Design review of a minibinder against a Rothia nasimurium AbiEi family antitoxin

The binder covers an exposed strand of the target and the helices on either side of it. Tryptophan and methionine side chains lie on one side of the strand, with phenylalanine, leucine and glutamine on the other. The target is a type IV toxin-antitoxin system AbiEi family antitoxin from Rothia nasimurium, possibly a single domain of it.

Target sequence: MPPNMWELMVYRGDLVYLHHGIYTHRTTQITPLFKAQSLALISPADYLYRLRFSRHAAAWILGYLDTLPETRVDVDYDRNRRLNIPRAYRSSFAAHVATLNPQDTMSLGPITLTTPLKTALDLVTYCKDDDANNAIVNILTAPGNRATPASFLEAVATSPAVRESAYRRAQFLVDIATIKAT

Starting minibinder, 68 residues: MSRLAAALDGLSDRVRARILDLVDSGEPTVNAPDLTEPSFFLPDPDDPDRVYVFVPDGDDFDVYVREL

Co-folded model of the target and the binder:
Amino acid sequence: MPPNMWELMVYRGDLVYLHHGIYTHRTTQITPLFKAQSLALISPADYLYRLRFSRHAAAWILGYLDTLPETRVDVDYDRNRRLNIPRAYRSSFAAHVATLNPQDTMSLGPITLTTPLKTALDLVTYCKDDDANNAIVNILTAPGNRATPASFLEAVATSPAVRESAYRRAQFLVDIATIKAT
Amino acid sequence: MSRLAAALDGLSDRVRARILDLVDSGEPTVNAPDLTEPSFFLPDPDDPDRVYVFVPDGDDFDVYVREL
Repeated sequence: MPPNMWELMVYRGDLVYLHHGIYTHRTTQITPLFKAQSLALISPADYLYRLRFSRHAAAWILGYLDTLPETRVDVDYDRNRRLNIPRAYRSSFAAHVATLNPQDTMSLGPITLTTPLKTALDLVTYCKDDDANNAIVNILTAPGNRATPASFLEAVATSPAVRESAYRRAQFLVDIATIKAT
Repeated sequence: MSRLAAALDGLSDRVRARILDLVDSGEPTVNAPDLTEPSFFLPDPDDPDRVYVFVPDGDDFDVYVREL
């Protein structure tokens, strides 16, 4: 039996896996905008603009993680608007209630997501995994964003959600980021 | 168009013609398929709110325009 076109493209190495069963062509530039489009593609159209991508998802979109974790996609929703994601999508998203402050929010193509600084703050506050820690260090060492070690420690110090262990982990990650910058 | 053209080199004449027709018409035709099936997509080079989704169908692909 001759291979179908999909099988031929796979055999030739033409397809690059992204997440959730979707691929792109190997010649496609994997930019933050493209990653945003890929997440919009798997999102329920009626609810997309109510979601803010956060934590690991935001870190992946912005280039602070190399791959999207195979876990549920982290999104935030407004504490004052109950989110009723259709049942078909509930296994794909980890929804977190939040106050969606404009200062912590940015737009990228069809989606909104947390800023680099807010992403780092959320990761240190709520996550303990190696990917979260790596993303934080990458955020703190990236040129051209406003998420500096100083601004990150200030945000951690003033956040009521950050507990002592997360504060100590934040300081440790800042020390790592400072060493990498030298 | 050059990046889209490179991706199209590996596709059938029917699919290439279909993509060119969709680009020329400017109208969306069909929403993206069920996300549980394997598919690939390409961004529209001129419109960040449009992508082209390719879903295996027999020996070839069906092609859709998705408005994001």

All complexes described here are modeled, and the binding outcomes are predictions drawn from them, not measurements. Each mutant is made from the working design, the best one up to that point, and compared with it.

1. Should F40L/V51A be adopted, the target is predicted to be held more weakly. Binder Phe40, on the first strand, lies against target Trp6, Met9, Leu15 and Tyr23, whereas leucine reaches only Trp6 and Thr24. On the second strand, alanine gives up the contact of binder Val51 with target Gln37. Both replacements remove packing, so either could be responsible. The starting sequence remains the working design.

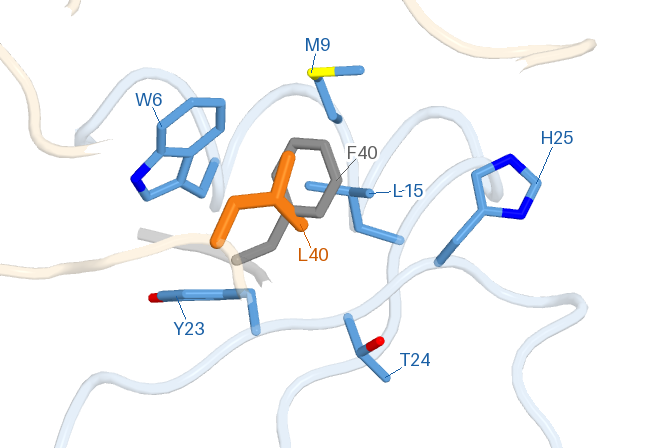
F40L beside target Trp6, Met9, Leu15 and Tyr23, with the old side chain in gray, the new one in orange and the target's residues in blue. Throughout, dashed lines are the polar contacts of just the one model drawn; a bond that most other predictions lack is treated as absent in the text.

2. Following S39H/F40M/P43V, the binder is expected to bind far less tightly. Binder His39 keeps the backbone hydrogen bonds to target Gly21 and Tyr23, and Met40 reaches everything the phenylalanine does. Binder Val43 trades target Thr28 for Gln37, which binder Val51 no longer touches. These contacts hardly explain so large a drop, though giving up a rigid ring at position 40 or 43 may contribute. The mutant is dropped.

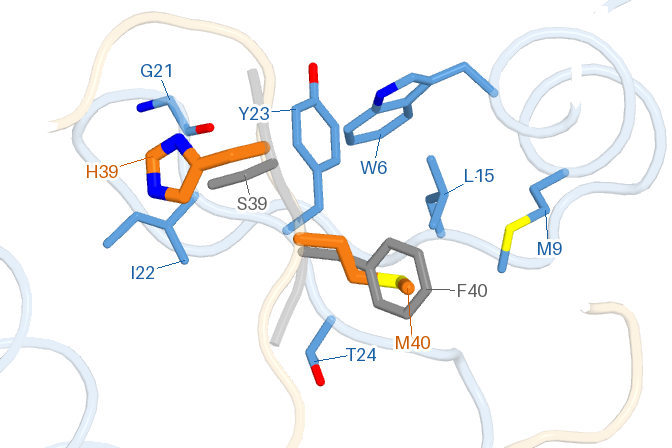
F40M and S39H with target Trp6, Met9, Gly21, Ile22 and Tyr23.

3. Judged against the working design, P56V/G58Y/D59W confers diminished predicted binding. Binder position 56 moves from target Trp6 to Gln37, and position 59 loses its backbone hydrogen bond with target Met5. Neither new aromatic residue finds a lasting partner. The whole binder shifts, separating its Phe40 from target Trp6, which suggests that this loop and the adjoining strand help seat it. None of the replacements is kept.

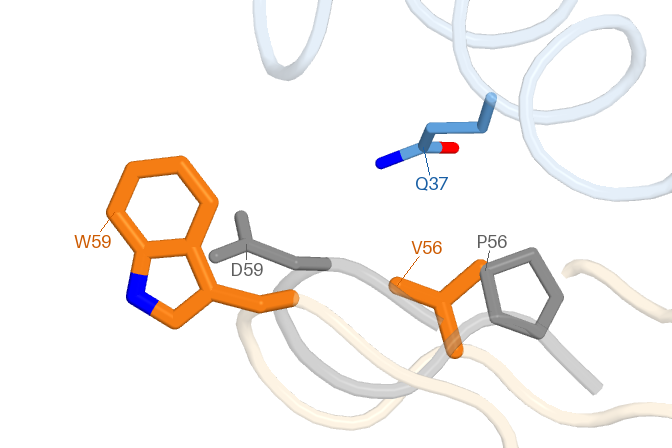
D59W and P56V with target Gln37, the old binder laid onto the new pose.

4. Adding F41I/D49N/Y52F to the binder should make predicted binding tighter. Binder Ile41 sits among target Leu18, Ile22, Phe34, Ser38 and Leu41 just as phenylalanine does, with the same backbone hydrogen bonds to Tyr23 and Thr24. Binder Asn49 only grazes the target, and Phe52 stays clear of it. A beta-branched residue favors strand geometry and may steady the pairing, although the gain cannot be assigned to one replacement. All three enter the working design.

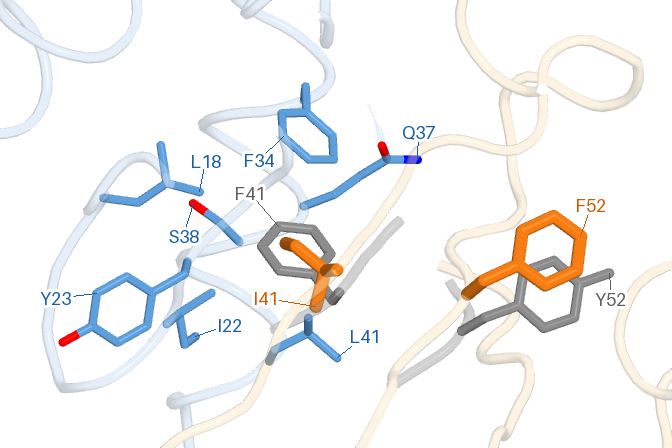
F41I and Y52F with target Leu18, Ile22, Phe34, Ser38 and Leu41.

5. In silico, S2A/V30S should raise affinity for the target. Neither binder position, one in the first helix and one in a loop, has a lasting target contact before or after. Binder Leu68 regains a contact with target Ala40 that was lost in mutant 4, but the interface offers no clear explanation. Both replacements are carried forward.

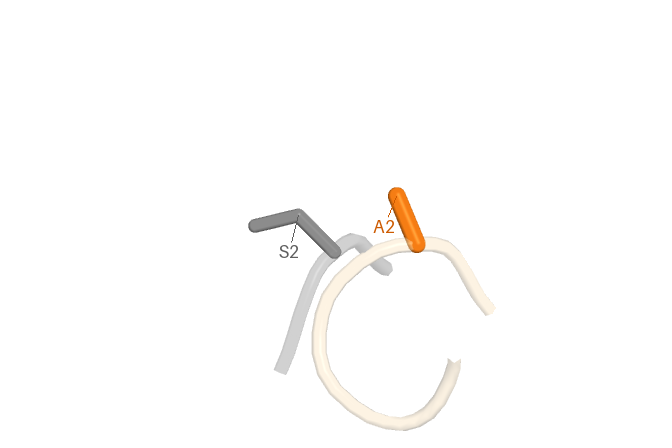
S2A, with no target residue near enough to be drawn.

6. Applied to the working design, P48D/F61Y disfavors binding in the model. Binder Asp48 keeps the backbone hydrogen bond to target Gln37 and adds contact with Leu33. On the third strand, binder Tyr61 covers target Met5, Trp6 and Met9 as phenylalanine does. With so little changed, the cost may lie in a looser loop or in a hydroxyl brought to a nonpolar patch. The working design stands.

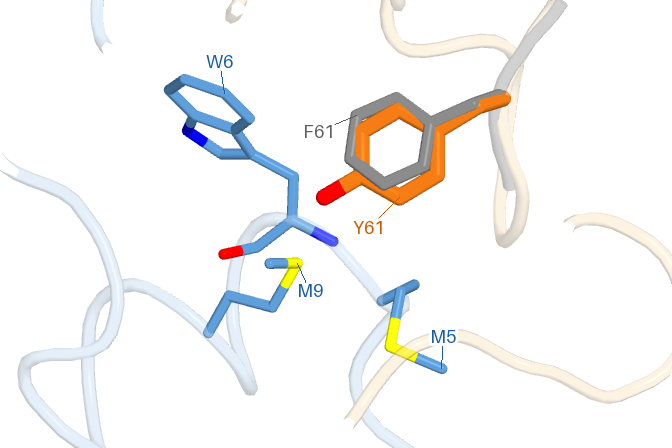
F61Y against target Met5, Trp6 and Met9.

7. Should D34E/P48N/L68H be adopted, the modeled hold on the target weakens. The binder's terminal Leu68 rests on target Gln37, Ala40, Leu41 and Pro110, while histidine meets only Gly109 and Pro110. Binder Glu34 gains a hydrogen bond to target Tyr89, and binder Asn48 touches target Leu33. These additions may be too little to offset the lost leucine packing or proline rigidity. The mutant is set aside.

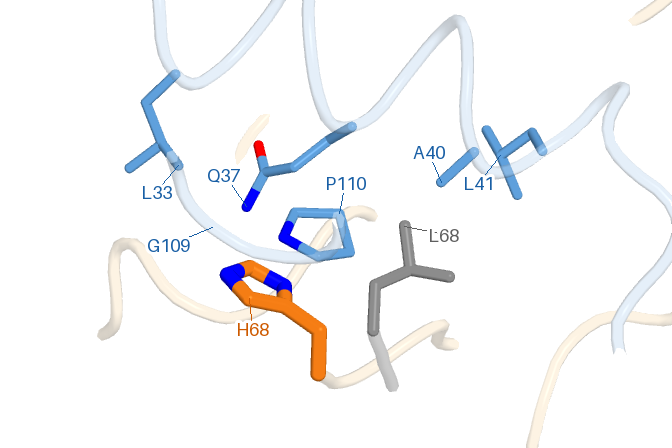
L68H near target Gln37, Ala40, Leu41, Gly109 and Pro110.

8. Following F40L/I41L/L42V, the binder is predicted to bind less tightly. All three replacements lie in the strand that pairs with the target. Binder position 40 loses target Met9 and Tyr23, binder position 41 loses target Leu18 and Leu41, and the faint contacts of binder position 42 disappear. The backbone hydrogen bonds of position 41 survive, pointing to poorer side-chain fit as the likely cause. Nothing is carried forward.

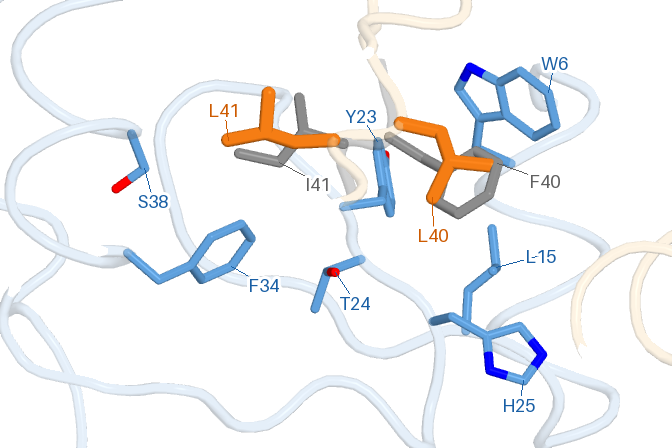
I41L and F40L with target Trp6, Leu15, Tyr23, Phe34 and Ser38.

9. Judged against the working design, D34P/F61D confers weaker computed binding. Where aspartate only brushes target Tyr89, binder Pro34 settles against target Ile42, Ser43, Pro44 and Tyr89. Binder Asp61, however, abandons target Met5, Trp6 and Met9, and binder Asp59 loses its backbone bond to that Met5. A carboxylate suits this nonpolar patch poorly, which plausibly outweighs the new packing. The working design is unchanged.

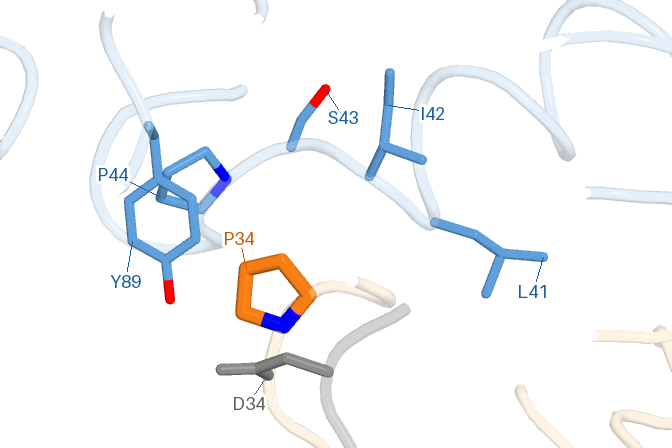
D34P with target Leu41, Ile42, Ser43, Pro44 and Tyr89.

10. Adding A6L/L42Q is expected to make binding weaker. Binder Gln42 forms a hydrogen bond to target Thr28, which leucine only skims. In the binder's first helix, though, position 6 loses target Thr27 and Ala7 loses target His25. Either replacement could be disturbing how that helix rests on the target, and neither is kept.

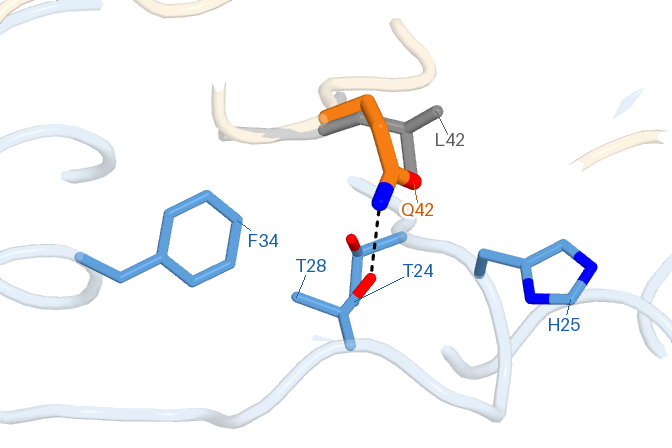
L42Q among target Thr24, His25, Thr28 and Phe34.

11. In silico, P38N/F40L should lower affinity for the target. Binder Pro38 lies against target Trp6, and asparagine exchanges that packing for a hydrogen bond to target Asn4 and backbone bonds to Trp6 and Gly21. Binder Leu40 again falls short of target Met9 and Tyr23. Extra polar bonds apparently do not make up for thinner nonpolar coverage, and the mutant is dropped.

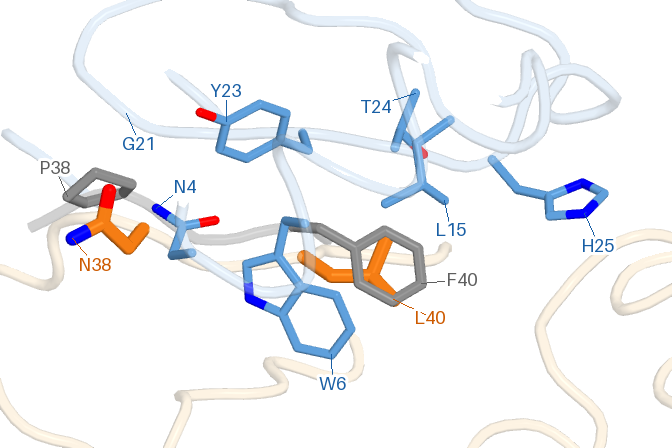
F40L and P38N with target Asn4, Trp6, Leu15, Gly21 and Tyr23.

12. Applied to the working design, L35E/D59E/R66Y is predicted to disfavor binding. Binder Leu35 reaches from a loop onto target Ile22 and Leu41, and glutamate holds neither. Binder Glu59 and Tyr66 preserve the contacts with target Met5 and Leu41, respectively, but the binder as a whole shifts. Swapping a hydrophobic contact for a charge at position 35 is the likeliest cause, though it is not tested alone. The working design stands.

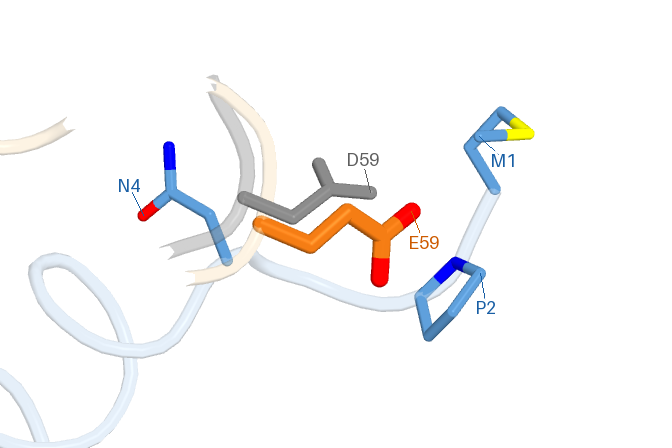
D59E near target Met1, Pro2 and Asn4.

13. Should R3E/I19V/V65A be adopted, the target is expected to be held more tightly. Binder Arg3 has no lasting contact in the working design, whereas glutamate lies against target Thr28 and hydrogen bonds to the backbone of Gln29. This may anchor the first helix. Binder positions 19 and 65 do not engage the target, but could contribute through the fold. All three replacements join the working design.

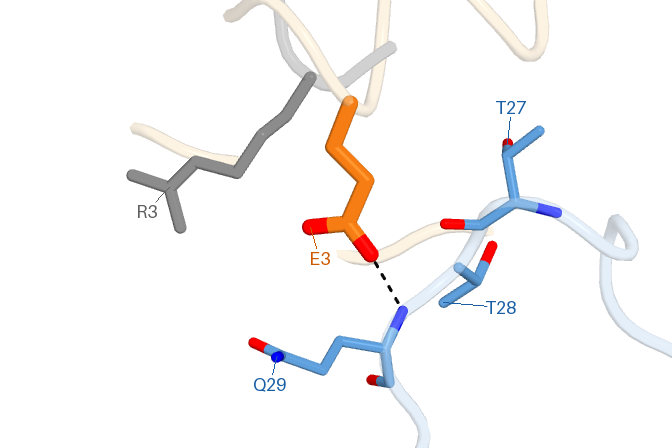
R3E beside target Thr27, Thr28 and Gln29.

14. Following F40S/P48Q, the modeled binder binds far less tightly. Binder Ser40 retains target Tyr23 but loses Trp6, Met9 and Leu15. Binder Gln48 keeps the backbone bond to target Gln37 and adds Leu33, as aspartate and asparagine do. Since those earlier mutants suffer less, the small polar residue at position 40 probably accounts for much of the loss. Neither replacement is kept.

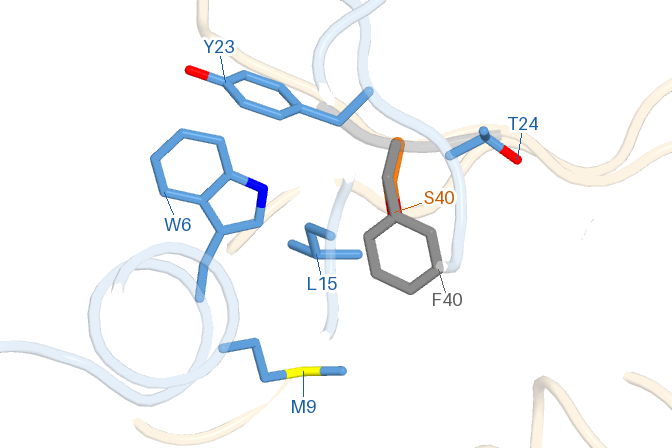
F40S facing target Trp6, Met9, Leu15, Tyr23 and Thr24.

15. Judged against the working design, L11D/F40S confers greatly diminished predicted binding. Binder Leu11 and Phe40 both touch target Met9, and neither aspartate nor serine does. Serine also loses target Leu15, though here it stays in reach of Trp6 and Tyr23. Removing two hydrophobic side chains from one patch likely leaves it poorly buried. The mutant is set aside.

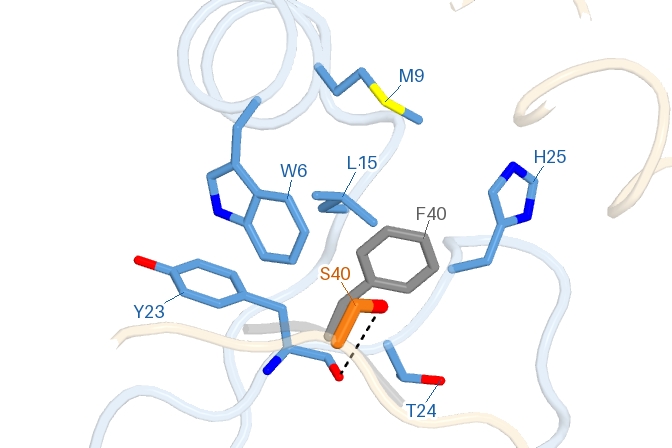
F40S with target Trp6, Met9, Leu15, Tyr23 and His25.

16. Adding E27D/D34P/T36G should make computed binding weaker. None of these binder loop positions holds the target before or after, and the packing of Pro34 seen in mutant 9 does not recur. The contacts leave the result unexplained, and the working design stays as it is.

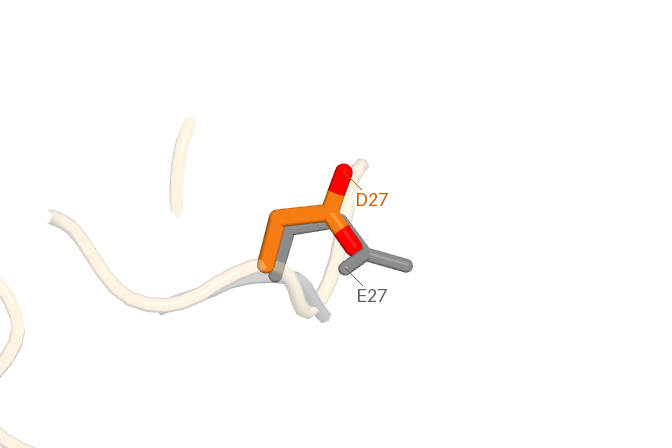
E27D, with no target residue close enough to appear.

17. In silico, A6K/E37F should leave affinity about the same. Binder Lys6 touches target Thr27 as alanine does. Binder Phe37 spreads over target His20, Gly21 and Ile22, where glutamate only grazes Gly21. The added contact may be worth little, or the two replacements may offset each other. They are not adopted.

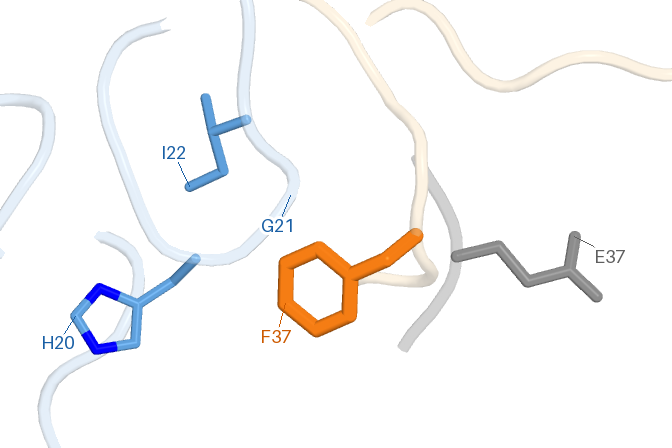
E37F against target His20, Gly21 and Ile22.

The best design overall is mutant 13, which combines F41I/D49N/Y52F, S2A/V30S and R3E/I19V/V65A. It is predicted to bind far better than the starting design, and its interface is modeled with confidence.

Final sequence: MAELAAALDGLSDRVRARVLDLVDSGEPTSNAPDLTEPSFILPDPDDPNRVFVFVPDGDDFDVYAREL

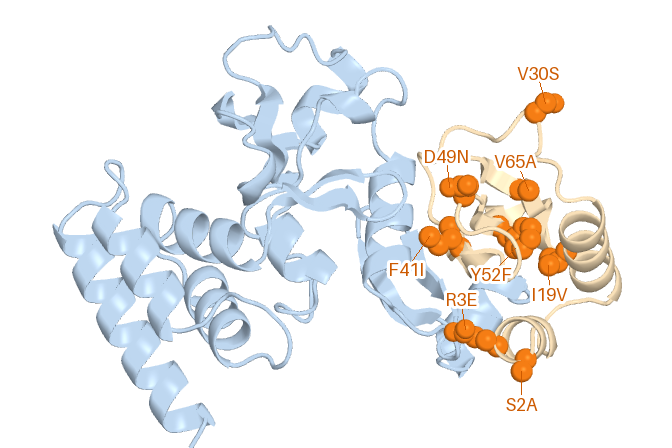
The whole final complex, with the target in pale blue, the binder in pale orange and the side chains that differ from the start as orange spheres.

The predictions favor a binder that pairs a strand with the target and covers the nonpolar surface on both sides. Every mutant carries several replacements, so the preferences at single positions are inferences. Binder Ser39 and Ile41 supply the backbone hydrogen bonds to target Gly21, Tyr23 and Thr24. Binder position 40 does best with phenylalanine, spanning target Trp6, Met9, Leu15 and Tyr23; every mutant with leucine, methionine or serine there fares worse. Binder position 41 appears to need a hydrophobic side chain that reaches target Leu18 and Leu41, as isoleucine and phenylalanine do, with isoleucine in the better design.

Around that strand, the models favor keeping binder Leu11, Pro38, Pro56 and Phe61 over the patch formed by target Met5, Trp6 and Met9. On the other side they favor binder Leu35, Val51 and Leu68 along the target helix bearing Gln37 and Leu41, with prolines retained at binder positions 43 and 48. Glutamate at binder position 3 may add a useful hold on the backbone of target Gln29, and positions outside the interface can also matter. The predictions argue against polar or charged residues at binder positions 11, 35, 40 and 61, against bulky additions to the loop at 58 and 59, and against gaining peripheral hydrogen bonds at the expense of existing hydrophobic packing.